The target was an outer membrane beta-barrel protein from Helicobacter.

Target sequence: MKKLSLSLLFAAGFAMSTQAASIMGFEISPEFGLGAGQTKQTISSADTNFKDYSVFGRIWLGAFDFVVAPQIKYDFNSYSNSDDNYRNLQYGVSAGYNIGLFVARLTPYVGVNYSSFNKFYKDTTAYNAGLKLKFDLIPISLGVLYTYQKPENEGTKQEVKMQSIQALLGVHF

Starting minibinder sequence: LDFDDDDDDDDDDDVVEMVENILDIAEELFEPYIKKLEEENPDDEEIKEQIRAMREIFKLFKELLIAFVKLFKDDN

Every structure and every effect on binding described here was computed, not measured.

## Variant 1: V15F

With the replacement V15F, predicted affinity was about the same as for the starting design, which served as the reference until a variant surpassed it. In helix 2 of the binder, V15 lay against target G37 and Q38. Phenylalanine kept both partners and also reached target I165. The position evidently had room for a ring, but the extra contact brought no clear benefit, and valine was retained.

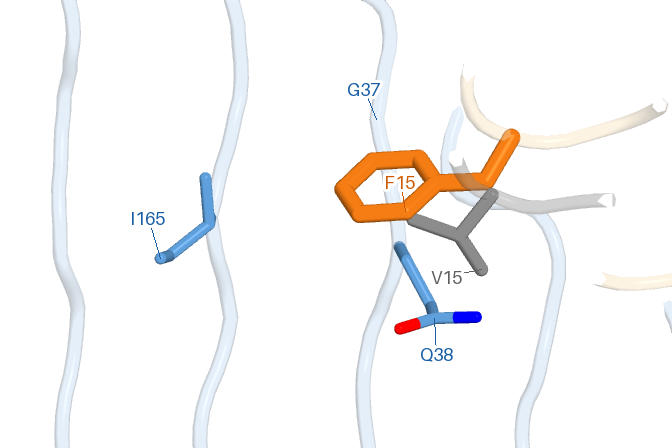
V15F beside target G37, Q38 and I165, with the old side chain in gray, the new one in orange and target residues in blue. Here and below, any dashes link polar atoms that lie close in one sampled model; some don't hold up in repeat predictions, and the text doesn't count them.

## Variant 2: D8Q

D8Q left the computed affinity essentially as it was. Neither aspartate nor glutamine made a lasting contact with the target from this position in helix 1, which probably explained why removing the negative charge mattered so little. The reference was unchanged.

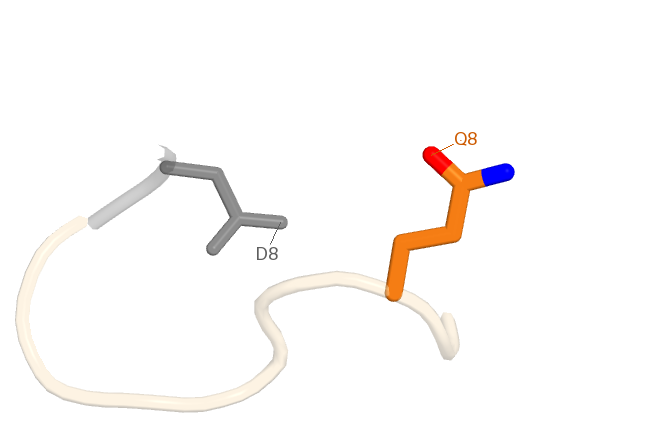
D8Q, with the old binder laid onto the new pose and no target residue near enough to draw.

## Variant 3: I57A and L65W

Predicted binding for the variant carrying I57A and L65W was far weaker than for the reference. In helix 3, I57 had rested on target L133 and F135, and L65 on target G143 and V144. The variant could not be placed reliably on the target. Alanine may have removed useful nonpolar surface, or tryptophan may have been too bulky to lie against the strand. The two effects could not be separated, and neither replacement was kept.

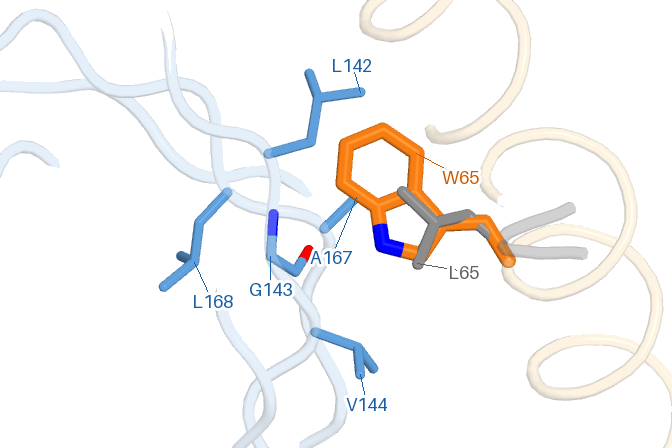
L65W with target L142, G143, V144, A167 and L168.

## Variant 4: L29Y and F58H

Introduced into the reference, L29Y and F58H greatly loosened the modelled binding and were discarded. L29, in helix 2, had only grazed target I140 and L169, whereas F58, in helix 3, had packed against target F135 and L142. No dependable binding arrangement emerged for the variant. Both replacements brought polar groups toward hydrocarbon side chains, a plausible cost, although either could have dominated.

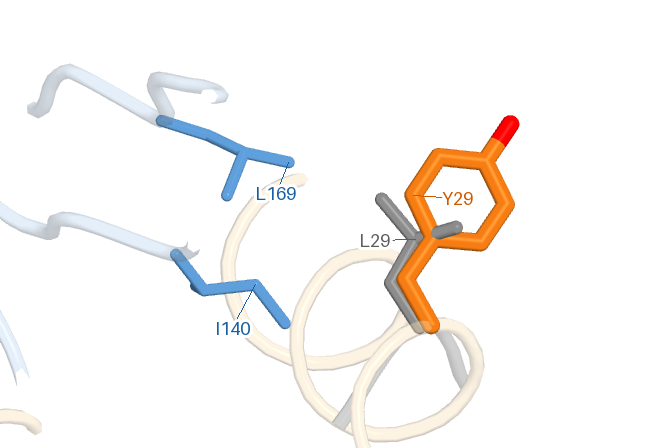
L29Y near target I140 and L169, with the variant laid onto the earlier design's pose.

## Variant 5: M54V

Predicted affinity was severely compromised by M54V alone. From helix 3, methionine had touched target V103, F135 and L137, spanning two loops and a strand. With valine, the binder's position became uncertain. The short, branched side chain probably could not cover the same distance, and valine is also less favorable in a helix. Methionine stayed.

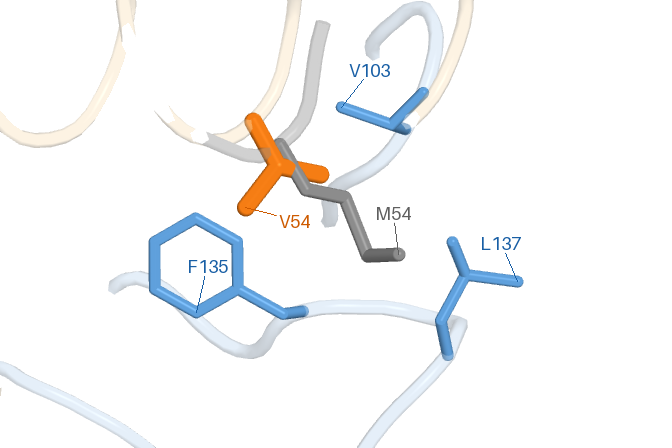
M54V among target V103, F135 and L137.

## Variant 6: V15Y and F58V

Together, V15Y and F58V weakened the computed affinity. Tyrosine at binder position 15 gave up target G37, kept Q38 and reached N49, F50 and K51, forming a hydrogen bond to the N49 backbone. Valine at position 58 held target F135 but lost L142. Elsewhere, binder F30 gained target I140, binder F72 gained target Q38 and K40, and binder F61 lost target L133.

Thinner packing around position 58 may have outweighed the new contacts, but neither replacement was tested alone. The pair was dropped.

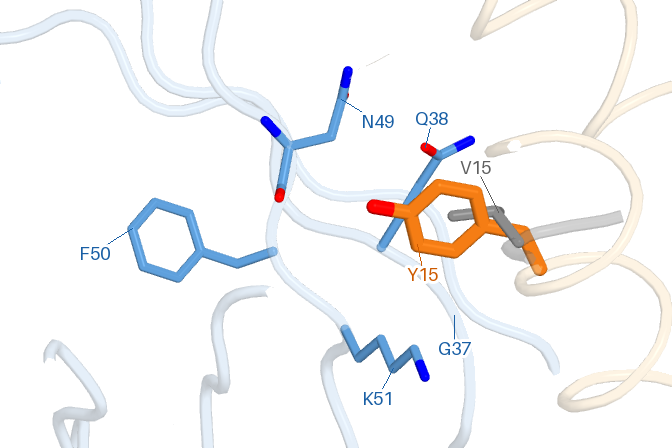
V15Y with target G37, Q38, N49, F50 and K51.

## Variant 7: Y33S

Modelled binding strength for the Y33S variant was about level with the reference. The helix 2 tyrosine had covered target I138, P139 and I140, while serine touched only I138. The ring's additional contacts therefore appeared dispensable, despite their hydrophobic character. With no clear gain, serine was not adopted.

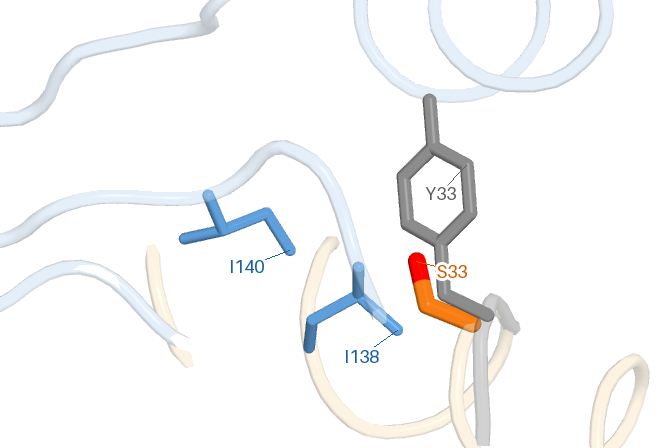
Y33S near target I138 and I140, with the old binder laid onto the new pose.

## Variant 8: L23M

Placed in the reference, L23M roughly preserved predicted binding. Leucine in helix 2 had scarcely reached target L142, and the longer methionine settled against it. Binder L65 also gained target A167, but the salt bridge between binder D14 and target K51 disappeared. These changes may have offset one another, or each may have been minor. The reference stood.

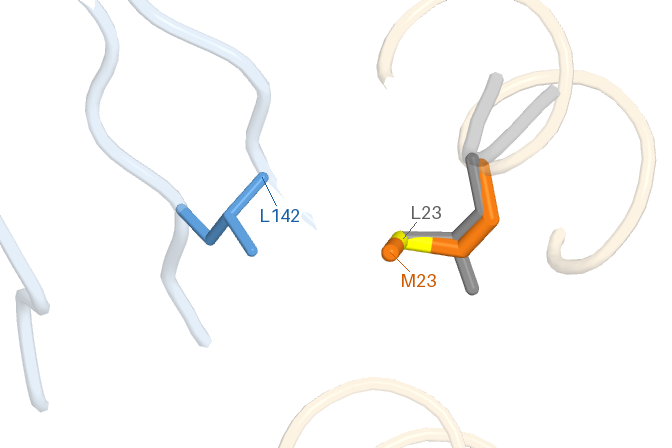
L23M beside target L142.

## Variant 9: M18F

For M18F, the expected affinity was reduced. In helix 2, M18 had lain across target A36, G37, K51 and Y53, whereas the phenylalanine variant had no well-defined placement. A flexible chain may have followed this mixed surface more easily than a rigid ring, although both are hydrophobic. M18 was retained.

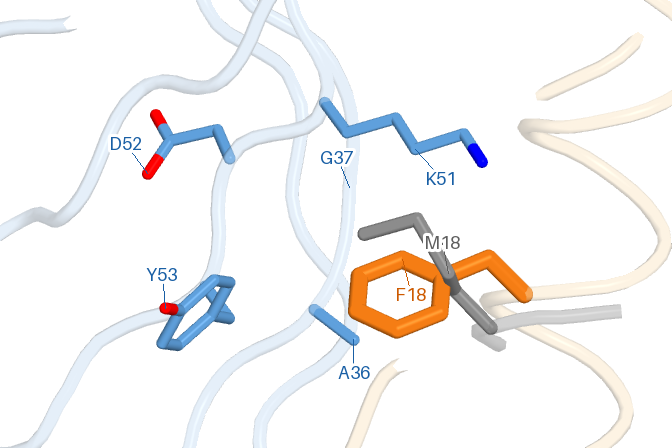
M18F with target A36, G37, K51, D52 and Y53.

## Variant 10: F58H and F68H

The combination of F58H and F68H lowered predicted affinity and was not kept. These helix 3 phenylalanines had met nonpolar partners, target F135 and L142 for the first and target V144 and I165 for the second. The new complex was too uncertain for contacts to be assigned. Histidine preserves a flat ring, but its nitrogens favor water or hydrogen-bond partners, so burying it at either site was probably costly.

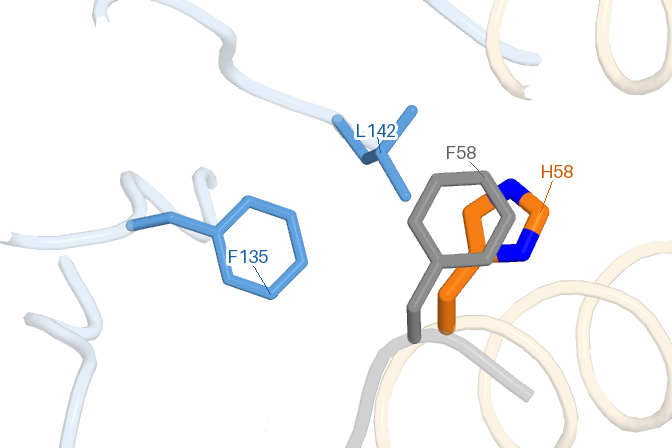
F58H beside target F135 and L142.

## Variant 11: D7A and I22L

Computed binding strength for the variant with D7A and I22L was higher than for the reference. Position 7, in helix 1, had no persistent target contact before or after. In helix 2, I22 had touched target L34, G35, A36 and L169. Leucine kept these and added A167 and L168.

Leucine branches farther from the backbone than isoleucine, which may have let it spread across the low surface formed by glycine and alanine on these strands. That made I22L the likelier cause, although a contribution from D7A could not be excluded. Both were carried forward in the new reference.

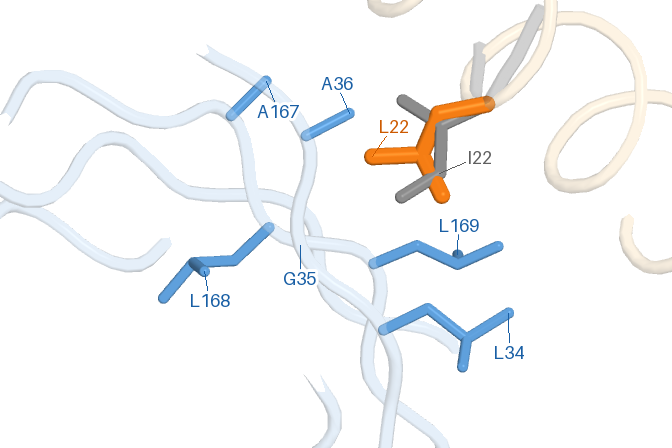
I22L with target L34, G35, A36, A167, L168 and L169.

## Variant 12: L22F and F58M

Built into this reference, L22F and F58M loosened predicted binding. Both positions kept their target partners, but other contacts shifted. Binder V15, V19 and I25 lost target G37, A167 and L169, respectively, while binder M18 gained target A36 and G37, and binder N76 gained target K40. The larger ring may have disturbed the seating of helix 2, or methionine may have filled the F58 site less well. Neither was retained.

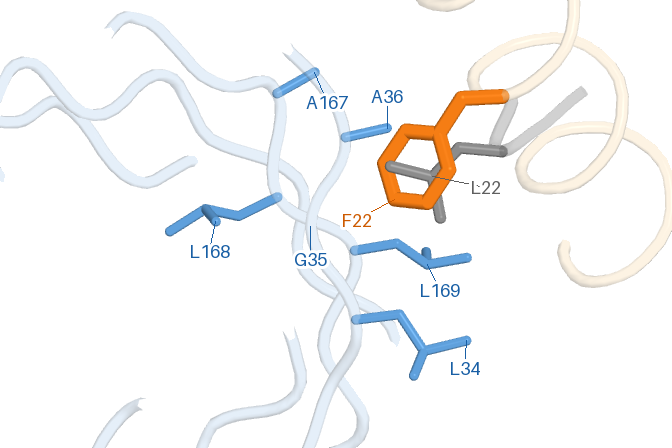
L22F with target L34, G35, A36, A167, L168 and L169.

## Variant 13: A26N

Modelled affinity fell sharply with A26N. The alanine methyl group in helix 2 had sat against target L169, and the asparagine variant found no convincing position on the barrel. A larger, polar amide probably fitted poorly at this close nonpolar contact, although size and polarity could not be distinguished as causes. Alanine stayed.

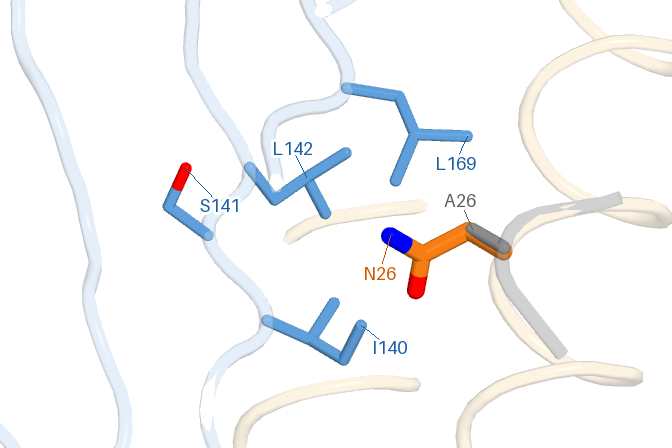
A26N near target I140, S141, L142 and L169.

## Variant 14: M18R and A26V

M18R together with A26V greatly weakened the expected affinity. In the current reference, M18 touched target K51, D52 and Y53, and A26 touched target L169. The variant's own contacts could not be established. Arginine might have paired with target D52, but would also have brought positive charge near K51, while valine may have crowded the alanine site. Both positions had already proved sensitive on their own, so either could have been responsible. The pair was rejected.

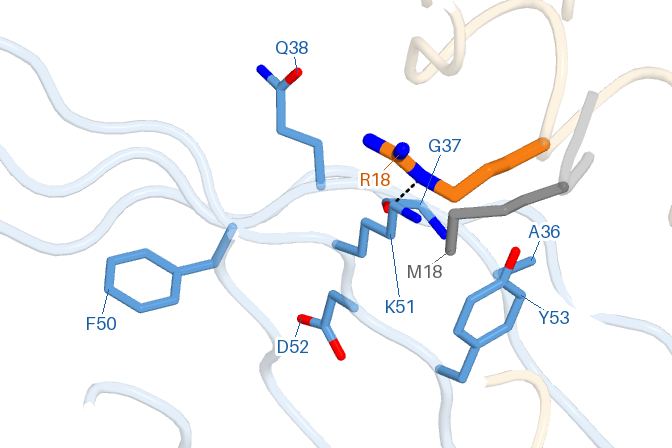
M18R with target A36, G37, Q38, F50, K51, D52 and Y53.

## Variant 15: F30D

Predicted binding strength for the F30D variant was far below that of the reference. The helix 2 phenylalanine had engaged target F135 and I138, and aspartate kept only I138. Binder Q50 and M54 both lost target L137, and binder Y33 lost target I140. New contacts from binder M18 to target A36 and G37, and from binder L23 to target L142, did not compensate. A carboxylate is costly to strip of water, and probably unsettled the packing around this hydrophobic loop. F30 was kept.

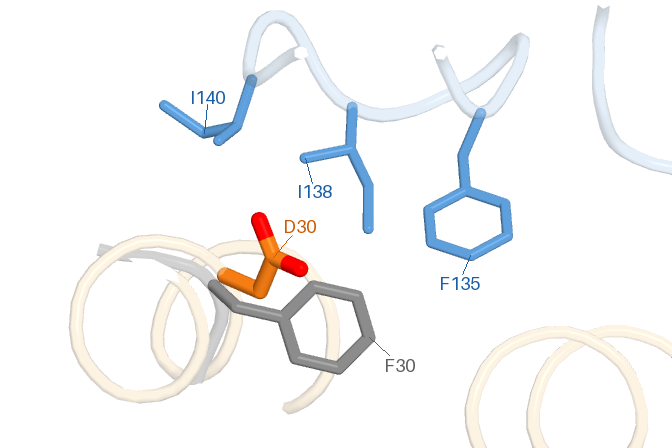
F30D beside target F135, I138 and I140.

## Variant 16: D14E and F72W

Added to the reference, D14E and F72W left computed binding about the same. Glutamate in helix 2 maintained the salt bridge that aspartate had made with target K51. In helix 3, tryptophan kept the phenylalanine's contact with target I165 and added Y146, while binder N76 reached target K40. Conserving charge at one site and aromatic character at the other apparently sufficed, but the pair was not carried forward.

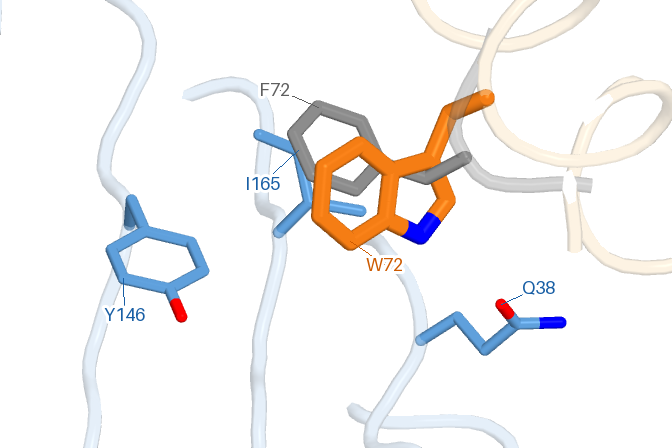
F72W with target Q38, Y146 and I165.

## Variant 17: F61A

Predicted affinity improved with F61A. The ring in helix 3 had pressed on target L133, L142 and G143, whereas alanine only brushed L133 and L142. The contacts alone did not explain the gain. Possibly the ring had hindered the seating of neighboring side chains, or alanine stabilized the helix. This variant became the reference.

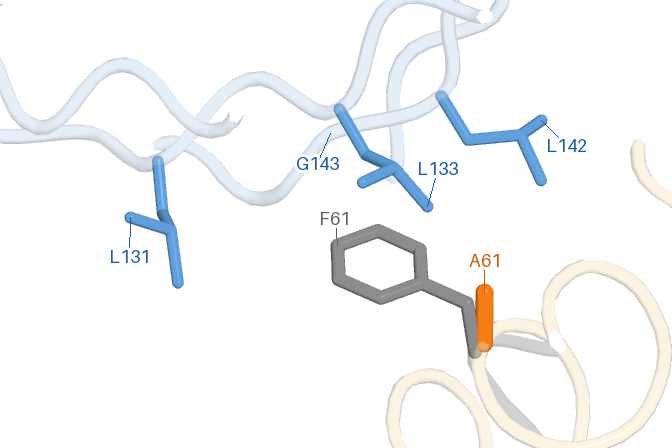
F61A near target L131, L133, L142 and G143.

## Variant 18: L65I

L65I raised the modelled affinity further and was adopted. Leucine and isoleucine touched the same target residues from helix 3, V144 and A167, so no new partner accounted for the result. Because the two are isomers, a closer match of shape to these small nonpolar side chains was a reasonable inference.

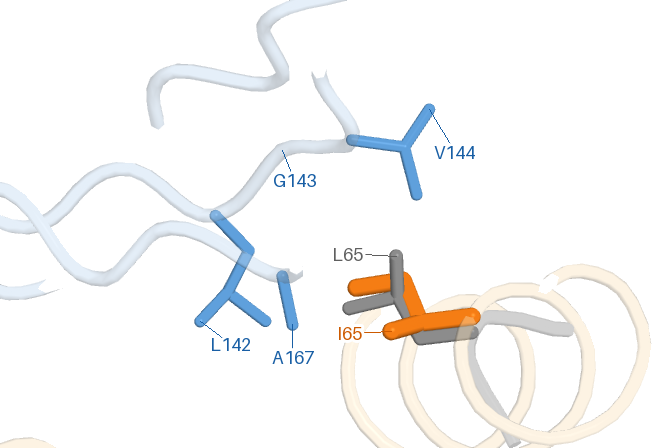
L65I with target L142, G143, V144 and A167.

## The resulting design

The best design overall was variant 18, which combined D7A, I22L, F61A and L65I and was predicted to bind far better than the starting design.

Final sequence: LDFDDDADDDDDDDVVEMVENLLDIAEELFEPYIKKLEEENPDDEEIKEQIRAMREIFKLAKELIIAFVKLFKDDN

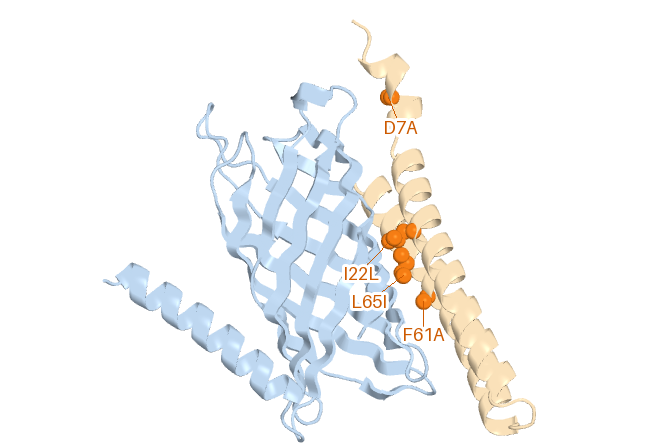
The whole final complex, with the target in pale blue, the binder in pale orange and the side chains that differ from the start as orange spheres.

The predictions favored two helices presenting a largely nonpolar face to the barrel's strands and adjoining loops. On helix 2, they favored flexible methionine at 18 against target K51 and Y53, leucine at 22 across target L34 to A36 and A167 to L169, small alanine at 26 against target L169, and phenylalanine at 30 against target F135 and I138. On helix 3, they favored methionine at 54 among target V103, F135 and L137, alanine over phenylalanine at 61, and isoleucine at 65 against target V144 and A167. Binder I57, F58 and F68 also appeared worth keeping, although the evidence for them, as for L22, came only from paired replacements.

Binder positions 8, 15, 23 and 33 each tolerated a change, as did 14 and 72 when they stayed acidic and aromatic, respectively. The predictions disfavored polar or charged groups at 26 and 30, a ring at 18 and a short, branched side chain at 54, and every variant lacking F58 fared worse. Overall, they favored nonpolar side chains matched in size and shape to each site over added bulk or additional contacts alone.